User: The target is restriction endonuclease subunit R from Imperialibacter.

Target sequence: MSKETRPLVIEKDGQTLIYDLLRRKYLVWTPEEAVRQQMVNYLMAELHYPKGLMSIEAGLHYNKRQKRTDLVVYNNTGKPHILVECKAPDVKLSRETIFQVATYNKELDANILVITNGNEMICLQVERERNNLVSLSDIPPYK

Starting binder: MNLKGSKSWQRNMYAWQAYLKMPTEEESAEFQRLIFQGGSEEALRRGLELMKKVSPELYEAYLKV

This is the structural model for those sequences.
């Protein structure tokens, strides 16, 4: 596994930028983007998911006039495994948030749904045979 | 439903907040290396010293998890 030691947050020409390790470039800092990069870091550093299995997919449903920036972890066969919905820290997570992510997941078909605002985290395992979502205490570590 | 997440998530949250507060690019890179890329008790100890320097409040919150 490659280790990269570059600053996460920099100041350039009066603008705050945050490094996106997956797309390997500095983006304009926003509260939501910081939460997304926090989750990327958590998946890699704490849970040991390979960088090569993760993707940030801006505009995944752009053709349906709904713009999304999704963090997706794939399994080793190239199918979605974890769908992560990141919100800014001032957004309260609710049952409506869960419903919206679960509805979207009918198209993506990931096995685990994660919703976080950087402070709170909801982790749900999809049980397709029972059409149900089961709360998990954390995202399972890789392997 | 546990909105706080696991202890691992909570520790990561506090370390991440400290990371965002690091005052220089050099210290930010060093903190990343020690806390997020390290794998030893010595790396953790040194990373926590940086956390405490930046925010005693975050350091204490991290330890209380």
């Amino acid at each position: 596994m490659s280790k990269e030691t570059r600053p996460l947050v920099i100041e350039k020409d009066g603008q705050t930028l945050i490094y996106d390790l997956l797309r390997r470039k500095y983006l304009v800092w926003t509260p939501e983007e910081a939460v997304r990069q926090q989750m990327v870091n958590y998946l890699m550093a704490e849970l040991h998911y390979p960088k090569g299995l993760m993707s940030i997919e801006a505009g995944l449903h752009y053709n349906k006039r709904q713009k999304r920036t999704d963090l997706v972890v794939y399994n080793n066969t190239g199918k979605p495994h974890i769908l992560v919905e990141c919100k800014a820290p001032d957004v309260k997570l609710s049952r409506e948030t869960i419903f919206q992510v679960a509805t979207y997941n009918k198209e993506l078909d990931a096995n685990i749904l994660v919703i976080t605002n950087g402070n709170e985290m909801i982790c749900l395992q999809v049980e397709r045979e029972r059409n149900n979502l089961v709360s998990l205490s954390d995202i399972p570590p890789y392997k | 439903m546990n909105l706080k997440g696991s202890k691992s998530w909570q520790r990561n949250m506090y370390a991440w907040q400290a990371y965002l507060k690091m005052p220089t690019e050099e210290e930010s890179a060093e903190f990343q290396r020690l806390i997020f890329q390290g794998g030893s008790e010595e790396a953790l100890r040194r990373g926590l010293e940086l956390m405490k320097k930046v925010s005693p409040e975050l350091y204490e919150a991290y330890l209380k998890v």

None of these binders has been made or assayed, so all structures and outcomes are predictions.

What do M1N, S8I and W16A do?

Expert: The binder's loop residue M1 touches target I98 and I122. In helix 1, S8 hydrogen-bonds to target Y42, and W16 lies against target L8, Q37, Q38 and N41. The variant ranks far lower than the start and cannot be placed reliably. Removing the broad tryptophan ring is a plausible cause, though not an isolated one.

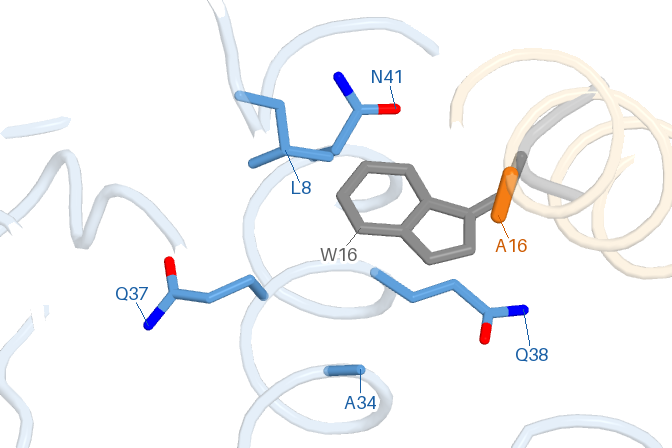
W16A on the earlier pose, with the old side chain gray, the new one orange, and target L8, Q37, Q38 and N41 blue. The close-ups each come from a single predicted structure, whose polar contacts are dashed; the text counts only contacts that most of the models share.

User: What about N2L with R33Q?

Expert: Loop residue N2 grazes target M121, and R33 in helix 2 grazes target T5. This pair ranks much lower. L2 finds no lasting partner, while Q33 still skims T5. Binder M1 loses its packing and S8 its hydrogen bond, suggesting an indirect effect.

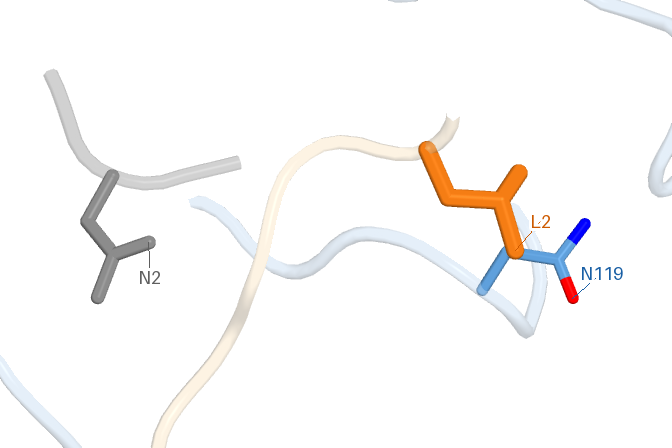
N2L near target N119, with the old binder overlaid on the new pose.

User: And S8A, N12H and W16F?

Expert: In helix 1, S8 bonds to target Y42, N12 bonds to target N41, and W16 covers the patch around target Q38. The variant ranks higher and becomes the current lead. F16 keeps the tryptophan's partners, and A8 only brushes the target. H12 rests against target N41 and Y42 and bonds to the backbone of Q38 and Y42, while binder S28 gains target P7 and L8. These additions may explain the rise.

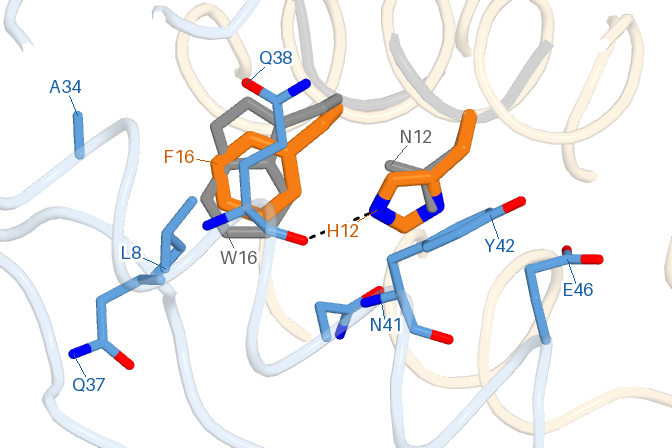
W16F and N12H beside target L8, Q38, N41 and Y42.

User: How do F16V and F36I fare?

Expert: F16 covers that same patch, and F36 in helix 2 meets target A45. The ranking falls far below the current lead. The binder docks differently, with both new residues against target W29, perhaps because smaller, branched side chains cannot replace the flat rings.

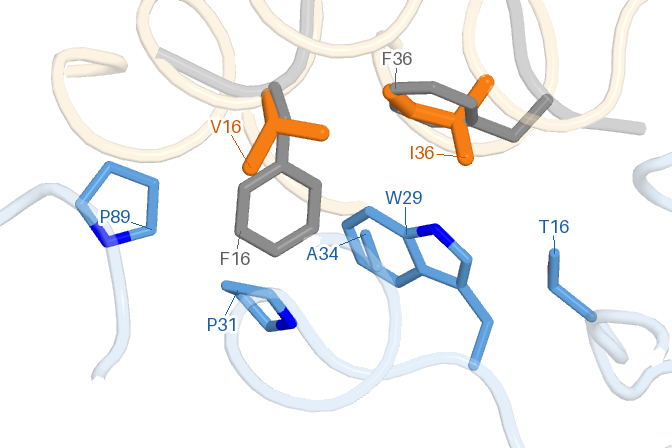
F16V and F36I in the new pose, near target W29, P31 and P89.

User: What happens with A8G, H12Y and F36M?

Expert: A8 brushes target Y42 and D138, H12 engages target Q38, N41 and Y42, and F36 touches target A45. The rank is about level, so the current lead stays. In a shifted pose, Y12 keeps those neighbours without the backbone bonds, and M36 reaches target L8. Gains and losses may cancel.

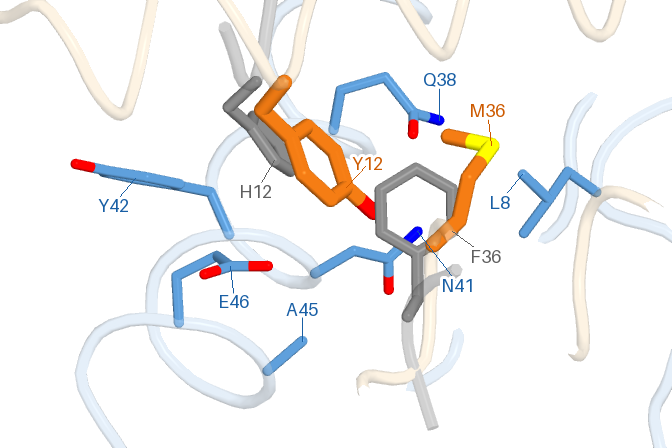
H12Y and F36M with target L8, N41, Y42 and A45.

User: And L3Y, S6D and E25F?

Expert: In the binder's opening loop, L3 nestles against target E120 and I122 and pairs backbones with M121, while S6 bonds to target D138. E25 in helix 2 touches target P7 and I10. This variant ranks far lower, with no dependable placement. Aspartate beside D138 could cause charge repulsion, though the other swaps may contribute.

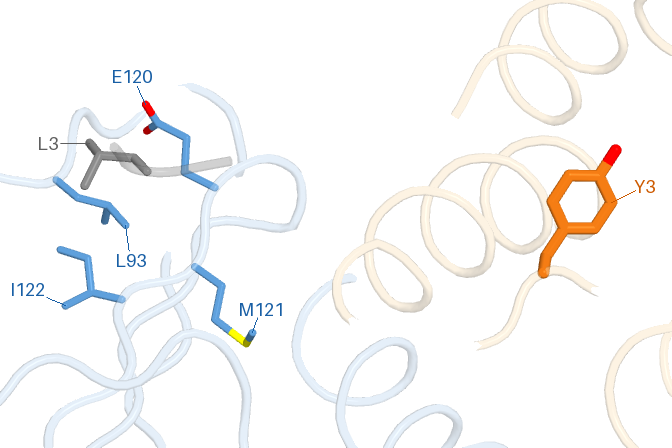
L3Y on the earlier pose, beside target E120, M121 and I122.

User: What do E25P and Q32R do?

Expert: In helix 2, E25 meets target P7 and I10, while Q32 touches target T5 and bonds to the backbone of R6. The pair ranks higher and joins the current lead. P25 retains P7, and R32 retains the backbone bond. The contacts don't explain the gain, although proline may steady the start of the helix.

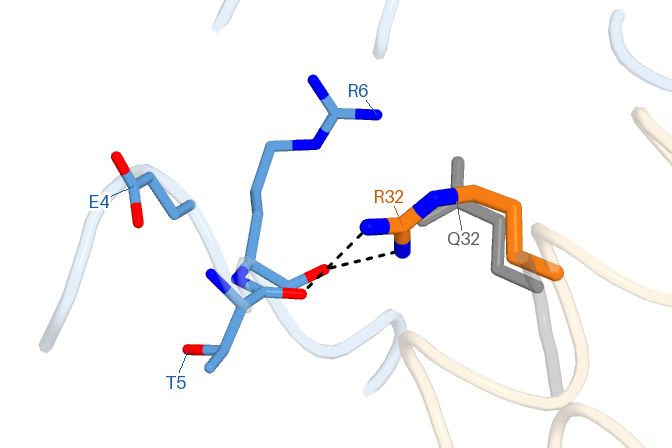
Q32R beside target E4, T5 and R6.

User: How about L3F, L20F and A29I?

Expert: L3 sits against target E120 and I122, L20 in helix 1 against target L8, and A29 in helix 2 against target T5. Together the swaps rank much lower, and no trustworthy pose emerges. Each adds bulk, so crowding is possible.

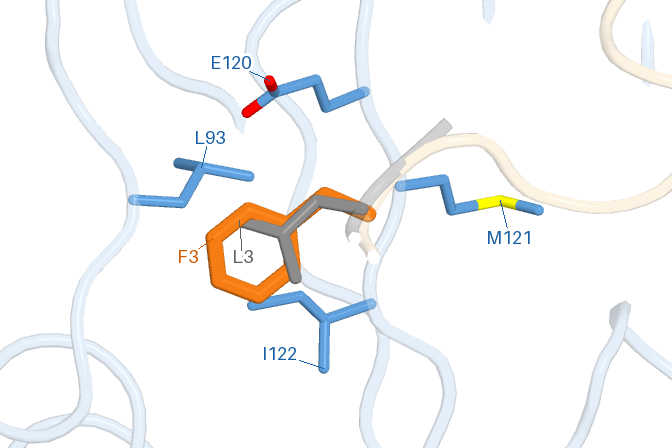
L3F next to target E120, M121 and I122.

User: And W9Y, M13Q and F16T?

Expert: Along helix 1, W9 contacts target Q38, M39, Y42, G118 and M121 and bonds to the backbone of N119. M13 touches target G118 and N119, and F16 spans its usual patch. The result ranks far lower, its docking uncertain. Making this hydrophobic face more polar probably makes burying it less favorable.

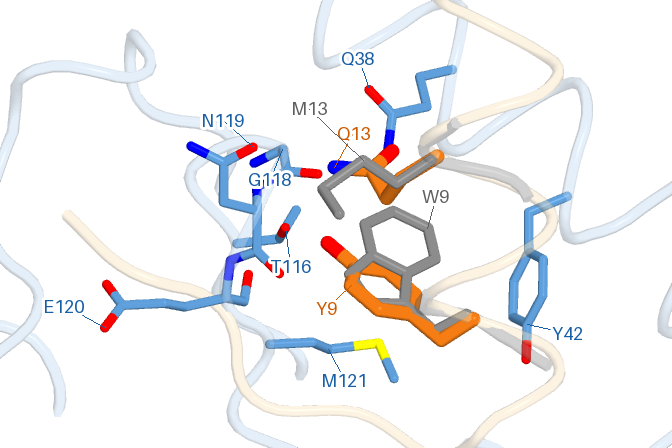
W9Y and M13Q on the earlier pose, near target Y42, N119 and M121.

User: What about W9T with F36M?

Expert: W9 fills the site by target M39 and M121, and F36 now meets target N41 and A45. This ranks far lower and yields no convincing complex. Since F36M appears in a level-ranking variant, suspicion falls on threonine, which is likely too small here.

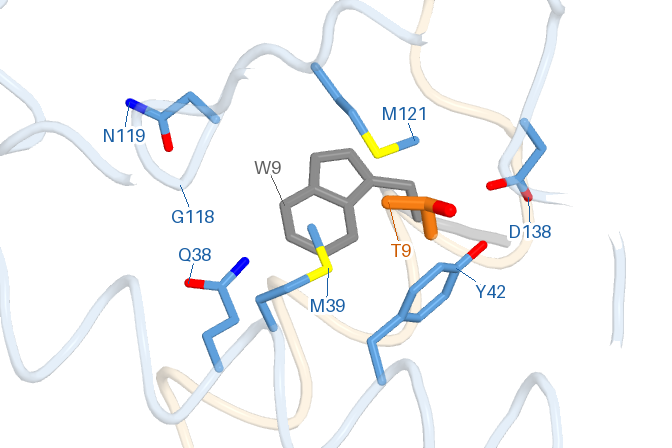
W9T on the earlier pose, amid target M39, Y42 and M121.

User: How do R32F and F36H compare?

Expert: R32 bonds to the backbone of target R6, and F36 leans on target N41 and A45. The variant lands much lower. F32, whose ring cannot make that bond, merely grazes N41, and H36 keeps only A45. Binder S28 also loses target P7 and L8, suggesting that helix 2 loosens.

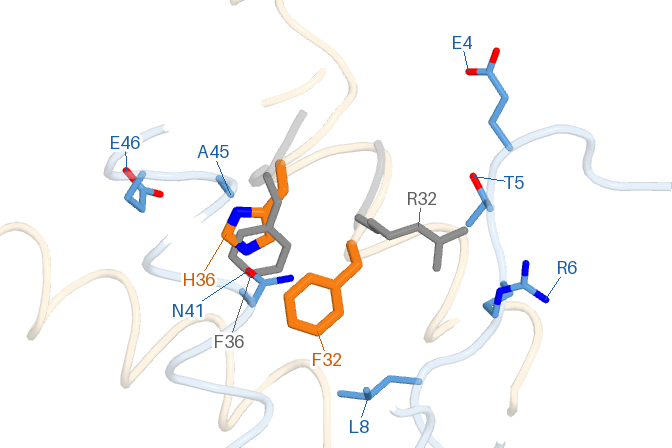
R32F and F36H with target R6, L8, N41 and A45.

User: And R32Q with F36V?

Expert: The old partners are again target R6 for R32, and target N41 and A45 for F36. These swaps also rank far lower. Q32 just skims N41, and V36 touches only A45. Earlier leads carry Q32, so losing the ring seems the likelier cause.

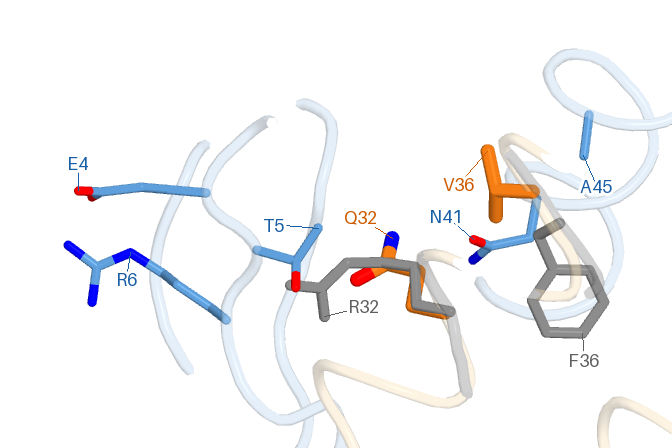
R32Q and F36V near target R6, N41 and A45.

User: What comes of K4V, F16A and F36L?

Expert: Loop residue K4 lightly touches target N119, while F16 and F36 flank target N41. A far lower rank follows. The binder reorients, putting V4 on target Q38 and Y42, and A16 and L36 on target W29. As with F16V and F36I, the rings appear to help set the orientation.

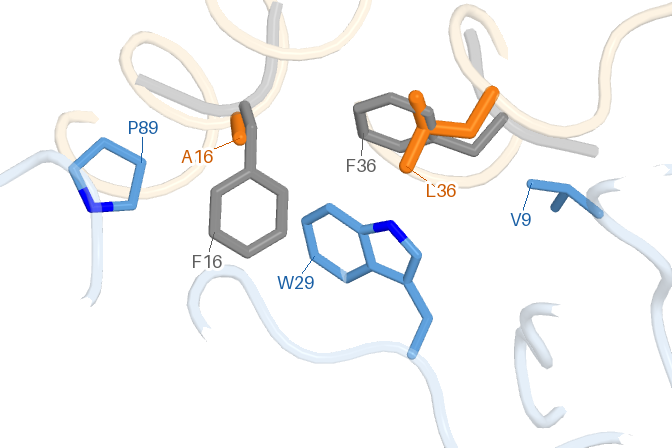
F16A and F36L in the new pose, near target V9, W29 and P89.

User: And K4Q with S6V?

Expert: K4 brushes target N119, and S6 bonds to target D138. The pair ranks much lower. Q4 has no stable contact, V6 scarcely reaches target S137, and binder L3 loses its backbone pairing with target M121. Serine's hydroxyl may help pin the loop.

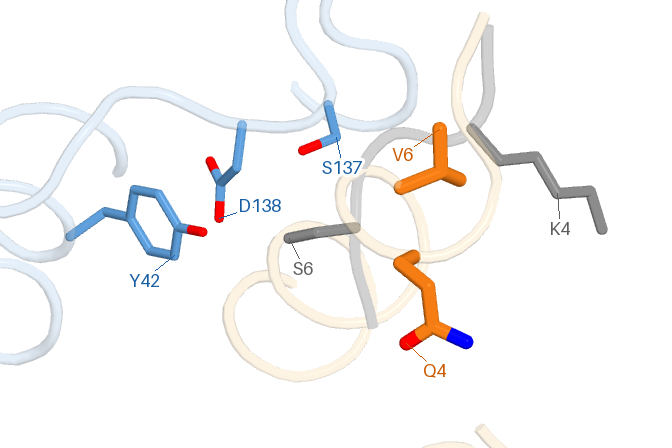
S6V and K4Q near target Y42, S137 and D138.

User: What about G5A, S6Q and H12N?

Expert: Loop residue G5 grazes target M121 and S137, S6 bonds to target D138, and H12 engages target Q38, N41 and Y42. This variant ranks far lower, without a reliable pose. The start docks with N12, so the larger loop residues may be more responsible.

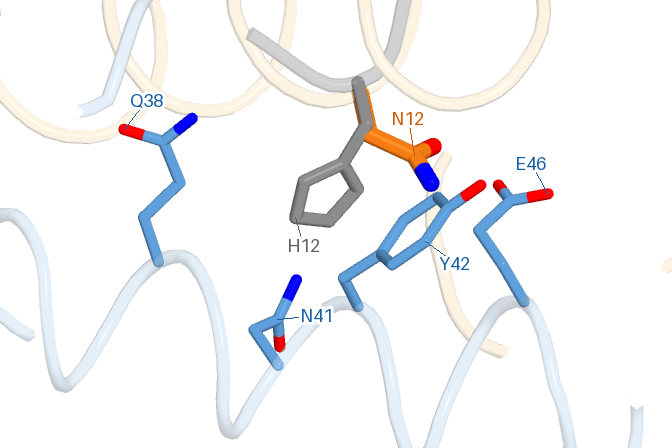
H12N on the earlier pose, beside target Q38, N41 and Y42.

User: How do W9F, Y19W and A29V fare?

Expert: W9 occupies the site by target M39, Y42 and M121, Y19 in helix 1 touches target L8, and A29 touches target T5. The variant ranks higher and becomes the current lead. F9 contacts target M39, Y42, E120 and M121, giving up the bond to N119, which binder Q17 now engages. W19 stays on target L8, V29 spans target T5, R6 and P7, and H12 trades its bond to target Q38 for one to N41. Better packing may be the reason, but no swap earns the credit alone.

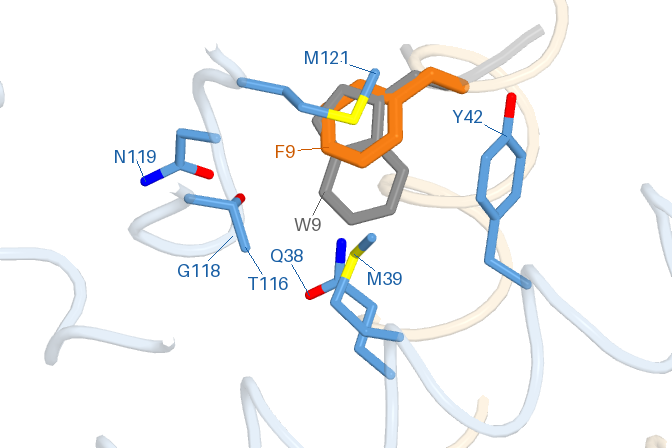
W9F among target M39, Y42, N119 and M121.

User: Which design is best overall?

Expert: That one, which carries S8A, W9F, N12H, W16F, Y19W, E25P, A29V and Q32R. It ranks far higher than the start, with a confidently predicted interface.

Final binder: MNLKGSKAFQRHMYAFQAWLKMPTPEESVEFRRLIFQGGSEEALRRGLELMKKVSPELYEAYLKV

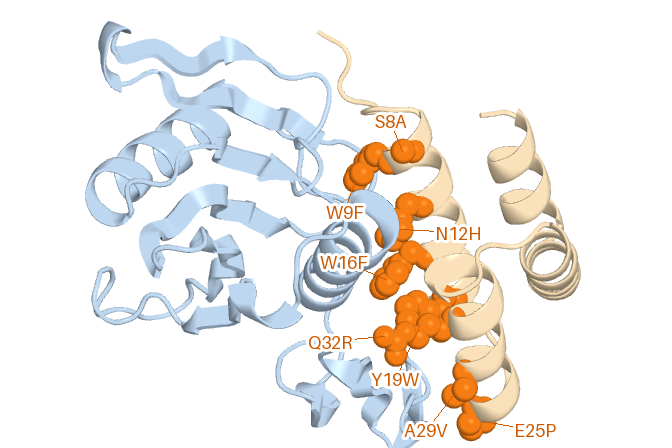
The final complex, with the target pale blue, the binder pale orange and changed side chains as orange spheres.

User: What does this target want from a binder?

Expert: The predictions favor an aromatic face on helix 1: phenylalanine or tryptophan at 9, against target M39, Y42 and M121, and at 16, against target L8, Q37, Q38 and N41. Histidine at 12 combines packing with hydrogen bonds, and tyrosine seems tolerated there. In the loop, they favor leucine at 3 beside target I122 and serine at 6 for target D138. On helix 2, they favor P25, S28 and V29 around target P7, a hydrogen-bond donor at 32, and phenylalanine at 36.

Variants with small side chains at 9 or 16, aromatics at 3, replacements for S6, or branched aliphatics at 36 all rank far lower. Those choices look best avoided, though each appears only alongside other swaps.